The binder covers a mostly β-strand surface of the flagella cluster protein from Halobacteria, where hydrophobic side chains lie among charged residues and flanking loops. It is a 71-residue minibinder whose third and fourth strands pair with the target through backbone hydrogen bonds.

Target sequence: MEELDVSEGFDVHEYRYGLKLVKEDRETMHLENRDGEFACPACGKPFGKLFVSEKRTNSFGDPGCPFCLVRTDDELLLLTHPSP

Starting binder: GEKYRLRIDPTPFPEQNIIKIRLTLLDENDRVLMEDEFFFKIKRGKSFDITVADFKKKRLVKIQSLRVSNN

Structure prediction before any mutation:
Amino acid sequence: MEELDVSEGFDVHEYRYGLKLVKEDRETMHLENRDGEFACPACGKPFGKLFVSEKRTNSFGDPGCPFCLVRTDDELLLLTHPSP
Amino acid sequence: GEKYRLRIDPTPFPEQNIIKIRLTLLDENDRVLMEDEFFFKIKRGKSFDITVADFKKKRLVKIQSLRVSNN
């Protein structure tokens, strides 16, 4: 299982073989971890959904499960961890 | 000591079913390096667990987990 590498910022191009892009706008991306192939850089567990944002203020509905927030210099990542 | 400090400040607005979470990364002199705000639609009385990790340049500089309640 490969952990997402955020050390140089998040580059979705490097992970397109396992991440499905669901929705994208100018500042945000919504992705799904296709077969649980990648691990969360915060907790090391596989994640379900990944939200990426260049914004410093973000609003969400109820994720309905535990989640991790990963802040890099340029992006916020929100990674959900639904129960198996 | 510690070069970075991460503050996680939850502010519940239970009447509106919203909780705000402010993240603040500070240096050793308490100077603000990064700041983020999150608004979550969370019903009054509900709790959830979060883990926050902050990376500067190429390294994990801080990680914290906490339970947040909208009370």
């Amino acid at each position: 299982m490969e952990e997402l590498d955020v050390s140089e910022g998040f580059d979705v191009h490097e992970y397109r073989y396992g991440l499905k892009l669901v929705k994208e706008d100018r500042e945000t991306m919504h992705l799904e971890n296709r077969d649980g192939e990648f691990a969360c850089p915060a907790c090391g567990k596989p994640f379900g959904k990944l939200f990426v944002s260049e914004k410093r203020t973000n609003s969400f509905g109820d994720p309905g499960c535990p989640f991790c927030l990963v802040r890099t210099d340029d992006e916020l990542l929100l990674l959900t961890h639904p129960s198996p | 000591g510690e070069k970075y400090r991460l503050r996680i400040d939850p502010t519940p607005f239970p009447e509106q079913n919203i909780i705000k979470i402010r993240l603040t990364l500070l240096d050793e002199n308490d100077r603000v390096l990064m700041e983020d705000e999150f608004f979550f639609k969370i019903k009054r009385g509900k709790s959830f667990d979060i883990t926050v990790a902050d990376f500067k340049k190429k390294r994990l500089v801080k990680i914290q987990s906490l339970r947040v309640s909208n009370n």

All structures and binding outcomes here are computed predictions, and none comes from an experiment. Mutations are always in the binder, and each mutant is compared with its parent, the best design up to that point.

Q: What does E35D/K58T do, in strand 3 and the loop after strand 4?

A: Predicted affinity is about the same, so the starting design remains the parent. Either acid at position 35 only grazes target R56. T58 still touches target S7 but gives up the salt bridge to E8, which suggests that this ion pair contributes little.

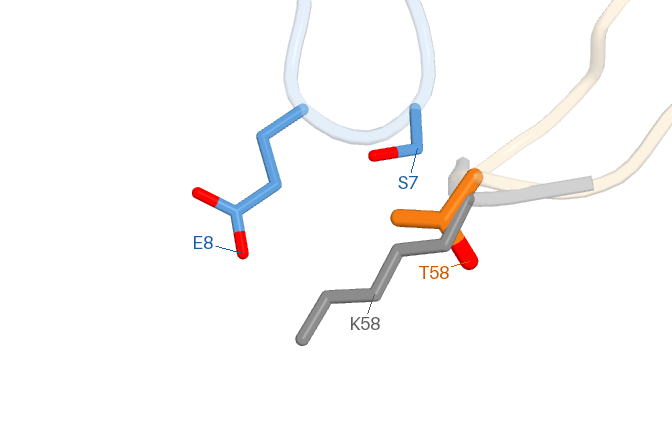
K58T is shown with the old side chain in gray, the new one in orange, and target S7 and E8 in blue. Throughout, dashed lines are the polar contacts of just the one model drawn; some don't hold up in repeat predictions, and the text doesn't count them.

Q: How does M34V/K56Y, in strands 3 and 4, compare?

A: It is a better predicted binder and becomes the parent. V34 keeps methionine's contact with target R71 but not with D73, and Y56 trades a salt bridge to D73 for a glancing touch. Elsewhere, binder F40 and I50 reach target L69, while binder E37 loses its backbone pairing. These mixed changes do not clearly explain the gain.

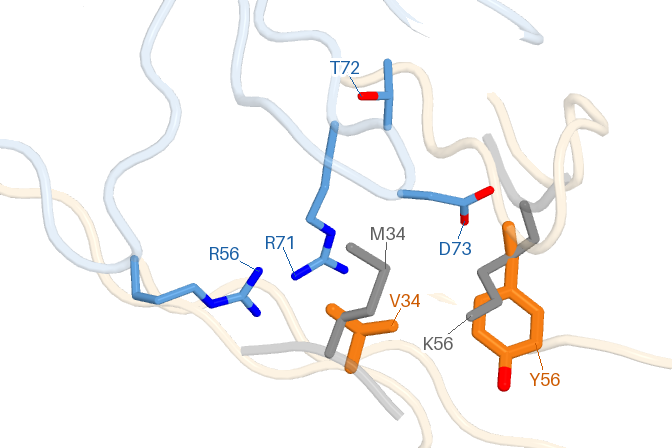
M34V/K56Y is shown with target R56, R71, T72 and D73.

Q: What follows from F55A in strand 4?

A: Predicted affinity is lower, and F55 stays. Alanine preserves the backbone hydrogen bond to target R71 and contact with T72, but loses the ring's contacts with V6, S7 and V70. Leaving this largely hydrophobic patch uncovered is the likely cost.

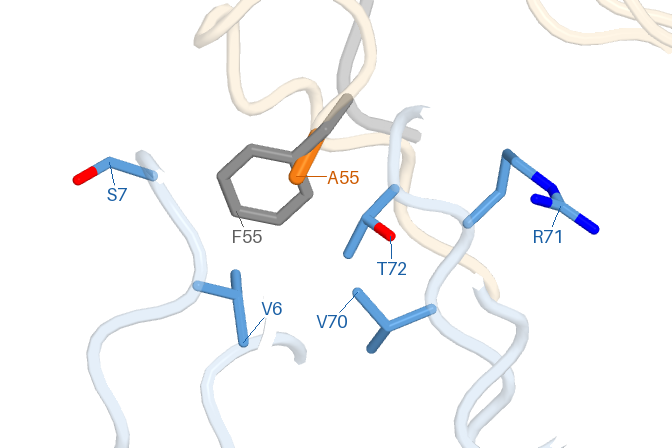
F55A appears with target V6, S7, V70, R71 and T72.

Q: How does T24Q/F55Q, in strands 2 and 4, fare?

A: It is strongly disfavored by the calculation and is dropped. Q55 touches target V6 and T72 and hydrogen-bonds to the backbone of S7 and D73, but loses V70. A polar amide seems a poor substitute for a hydrophobic ring here. T24Q, which removes a marginal contact with target R71, may also contribute.

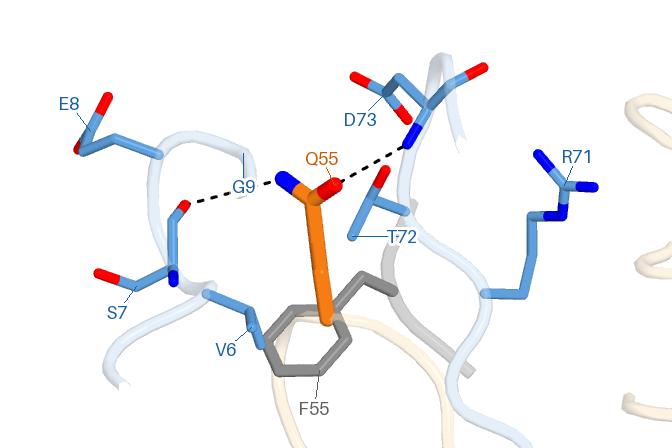
F55Q is drawn among target V6 to G9 and R71 to D73.

Q: What is the effect of D54V in strand 4?

A: It is predicted to stabilize the complex and is carried forward. Valine still rests against target R71, without aspartate's salt bridge, and binder E37 regains its backbone bonds to target R56 and N58. Valine's β-branched shape suits a strand much better than aspartate does, which may outweigh the lost charge pair.

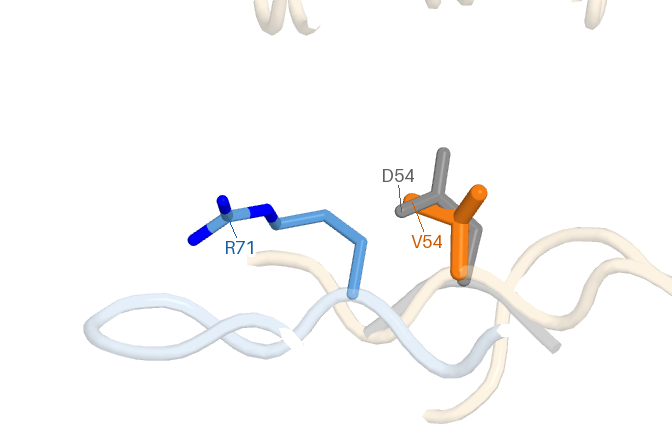
D54V is shown beside target R71.

Q: Where does E37D/A53L, in strands 3 and 4, rank?

A: It is about level with the parent in predicted affinity and is not kept. Both positions retain their backbone bonds to the target. Leucine adds target V70 to its contact with A42, but binder I63 loses that alanine, so the added bulk may simply redistribute packing.

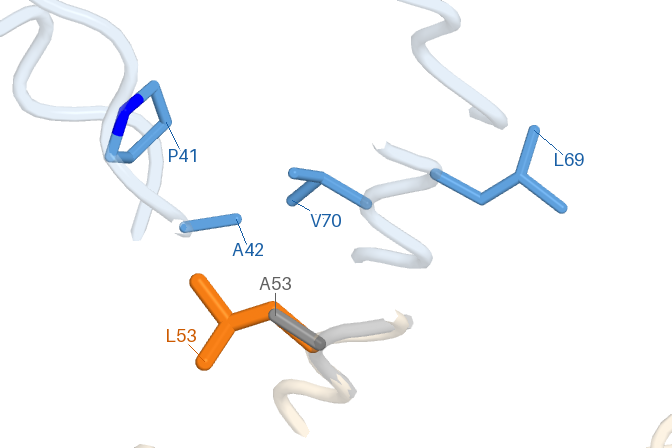
A53L appears with target P41, A42, L69 and V70.

Q: What happens with F38L/F48R, in the same two strands?

A: Predicted affinity is higher, and both mutations enter the parent. L38 keeps the contacts with target F60, L69 and L76 and adds N58. R48 stays against target F67, reaches G64 and forms a salt bridge with D62. Arginine's long stem and charged tip plausibly suit this border between hydrophobic and acidic surface, though neither mutation is tested alone.

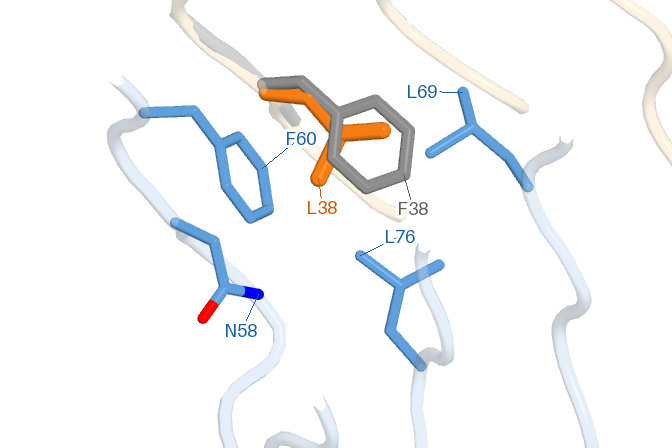
F38L is drawn with target N58, F60, L69 and L76.

Q: How does the calculation treat F39H/F55L, in strands 3 and 4?

A: It has no clear preference, and the parent stands. H39 loses target T57 but keeps S59 and its backbone pairing. L55 touches target V6 and S7 in place of V6 and V70. Given the alanine and glutamine results, position 55 appears to need hydrophobic bulk, though not necessarily a ring.

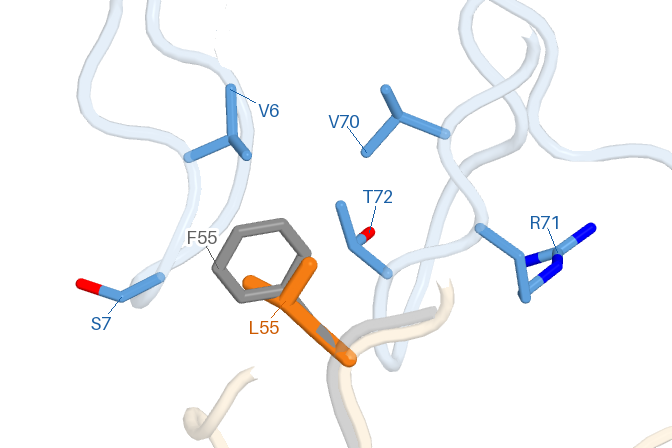
F55L is shown with target V6, S7, V70, R71 and T72.

Q: What does D49N/K58G do, in strand 4 and the following loop?

A: Predicted binding is essentially unchanged, and neither mutation is kept. N49 makes the same backbone bond to target F67. Glycine loses the salt bridge to target E8 while keeping a backbone bond to D73, again suggesting that the lysine is dispensable.

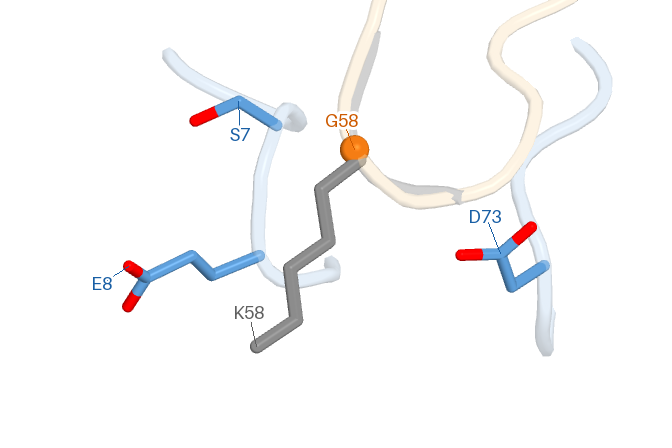
K58G appears with target S7, E8 and D73.

Q: What comes of F39Q/F40H, at neighboring positions in strand 3?

A: The mutant is a comparable predicted binder, so the parent remains. Q39 retains only its backbone pairing. H40 touches target F60 and F67 but no longer P63, L69 or L78. New contacts appear along the target loop at D62, C65 and P66 and might compensate, but the tolerance of so much lost packing is not well explained.

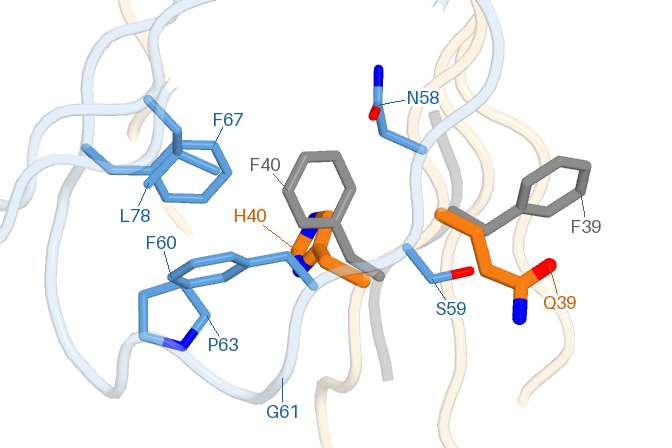
F39Q/F40H is shown with target N58 to G61, P63, F67 and L78.

Q: How does I42K/F55D, in the loop after strand 3 and in strand 4, compare?

A: It is a far poorer predicted binder and is discarded. D55 keeps its backbone bond to target R71 but loses V70 and places a charge against V6, probably at a high cost in shed water. K42 only brushes target D62, which isoleucine lay against, and binder K41 loses its backbone bond to that aspartate. Both mutations may do harm.

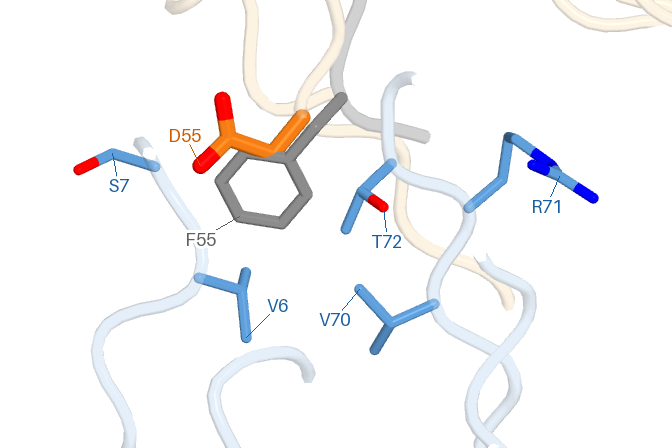
F55D is drawn with target V6, S7, V70, R71 and T72.

Q: What is the result of R48Y/K57N, in strand 4 and the loop beyond it?

A: Predicted affinity hardly moves, and the parent is retained. Tyrosine replaces the salt bridge to target D62 with a hydrogen bond and lies along D62 to C65 and F67. It seems to offer a similar mix of packing surface and polar tip. N57 preserves the backbone bond to target D73.

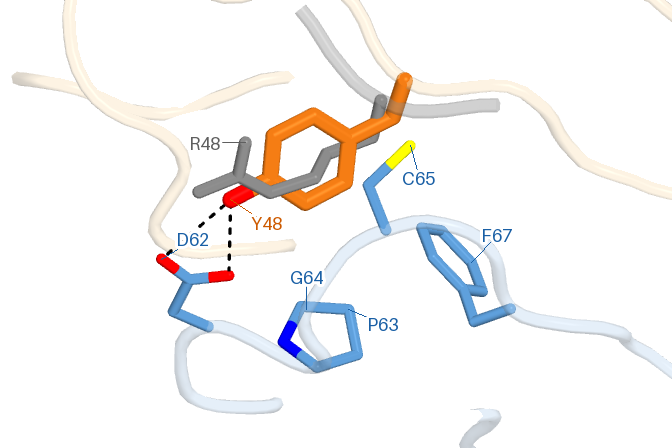
R48Y appears with target D62 to C65 and F67.

Q: Where does F39L/K58G, in strand 3 and the loop after strand 4, rank?

A: The calculation places it alongside the parent, which stays. Like histidine, L39 keeps target S59 and the backbone bonds to N58 and F60 while losing T57. G58 again gives up target E8. The main chain appears to do most of the work at position 39.

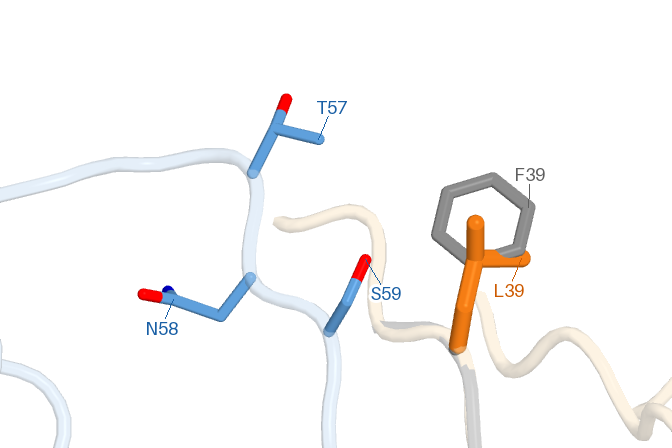
F39L is shown with target T57, N58 and S59.

Q: What follows from E37I/I42R, in strand 3 and the next loop?

A: The pair is predicted to destabilize the complex and is not kept. I37 holds its backbone pairing and adds contact with target T57. R42 makes little contact with target D62, and binder K41 loses its backbone bond there. The resemblance to I42K suggests that a long cation at 42 unsettles this loop, although neither mutation is isolated.

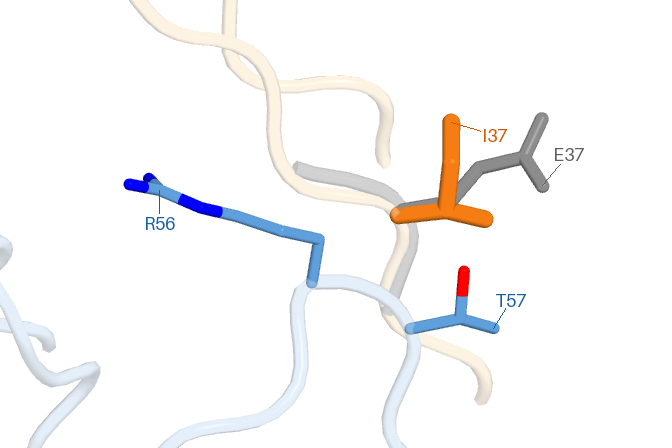
E37I is drawn beside target R56 and T57.

Q: How does V34M/K58V, in strand 3 and the loop after strand 4, fare?

A: Predicted affinity is similar, and the parent stands. Methionine regains target D73 alongside R71, while V58 touches target S7 and E8 without a salt bridge. This hints that valine at 34 is not essential to the earlier gain, though the surrounding sequence now differs.

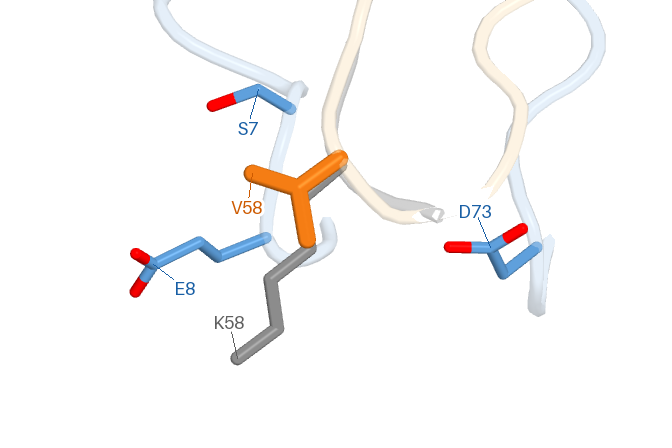
K58V appears with target S7, E8 and D73.

Q: What does K41I/K57R do, at the end of strand 3 and just past strand 4?

A: It leaves the predicted stability of the complex much as it is, and is not adopted. I41 keeps the backbone bonds to target F60 and D62 and the contact with G61. R57 keeps the backbone bond to target D73. Such main-chain interactions can survive a change of side chain, which probably explains the tolerance.

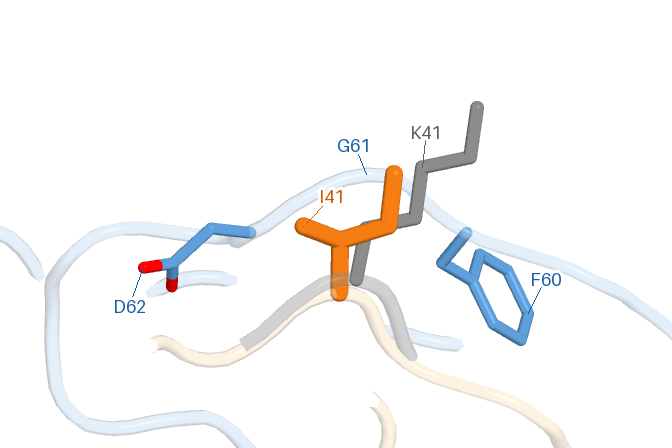
K41I is shown with target F60, G61 and D62.

Q: What happens with E35M/A53G, in strands 3 and 4?

A: The mutant is neither favored nor disfavored by the calculation, so the parent remains. Residue 35 still only skims target R56. Glycine loses contact with target A42 but stays paired with L69 and R71. As leucine is also tolerated, side-chain size at 53 seems to matter little.

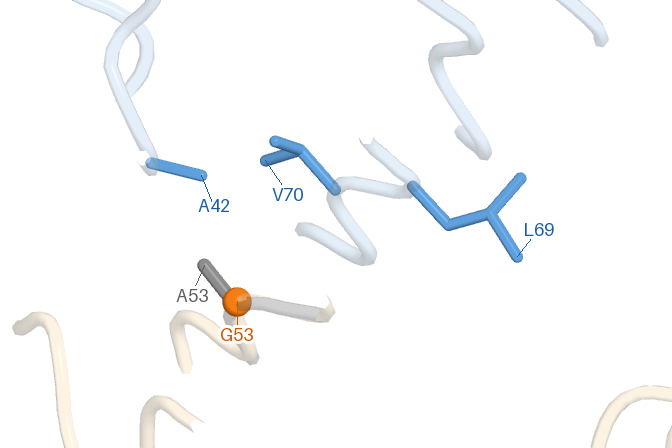
A53G is drawn with target A42, L69 and V70.

Q: What is the effect of Y56A in strand 4?

A: Predicted binding is about equal, and Y56 stays. Both side chains have only slight contact with target D73, so the ring appears unnecessary. The gain from M34V/K56Y may owe more to removing lysine than to adding tyrosine, but no mutant tests that directly.

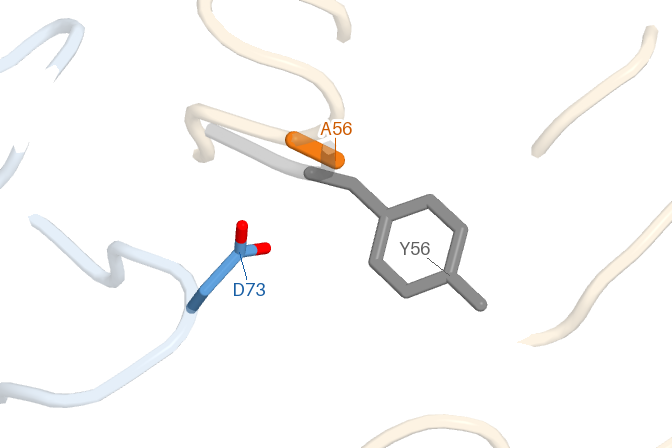
Y56A appears beside target D73.

Q: How does D9I/K58G, in strand 1 and the loop after strand 4, compare?

A: It is an equivalent predicted binder, leaving the parent in place. Neither residue at position 9 has a lasting contact with the target. G58 loses target E8 and only grazes S7 and D73, with no evident penalty.

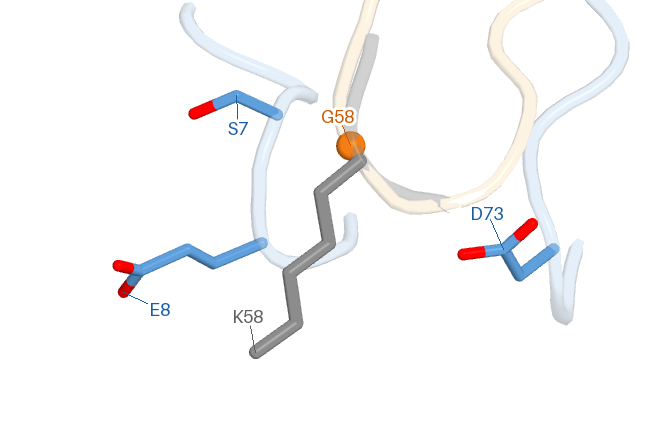
K58G is shown with target S7, E8 and D73.

The best design overall carries M34V/F38L/F48R/D54V/K56Y. It is a far better predicted binder than the start, and its interface is modelled with confidence.

Final binder: GEKYRLRIDPTPFPEQNIIKIRLTLLDENDRVLVEDELFFKIKRGKSRDITVAVFYKKRLVKIQSLRVSNN

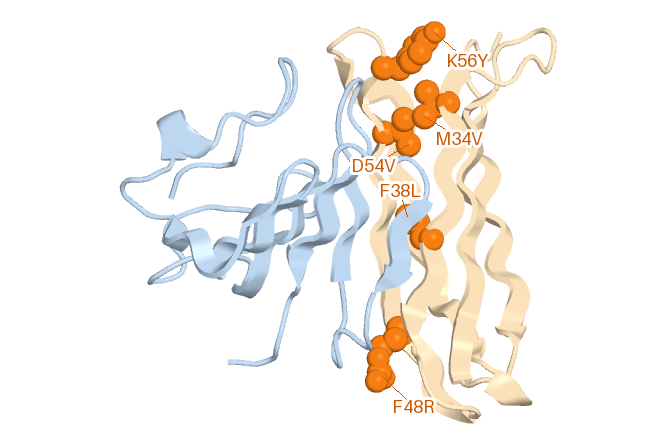
The final complex is shown with the target in pale blue, the binder in pale orange, and side chains that differ from the start as orange spheres.

Against this target, the predictions favor two paired strands: binder residues 37, 39 and 41 bond to the target backbone from R56 to D62, and 49, 51, 53 and 55 do so from F67 to R71. Side chains can vary at 39, 41 and 53. Position 55 calls for a large hydrophobic residue, phenylalanine or leucine, beside target V6.

Between the pairings, binder L38, F40, I50 and V52 cover the hydrophobic surface around target F60, F67 and L69, although histidine is tolerated at 40. Valine is favored over aspartate at 54, and arginine or tyrosine at 48 can both lie against target F67 and bond to D62. Binder D36 retains salt bridges to target R56 and R71, but its importance is untested, while those from binder positions 56 and 58 appear expendable. The predictions argue against small, polar or acidic residues at 55 and, less certainly, against lysine or arginine in place of I42.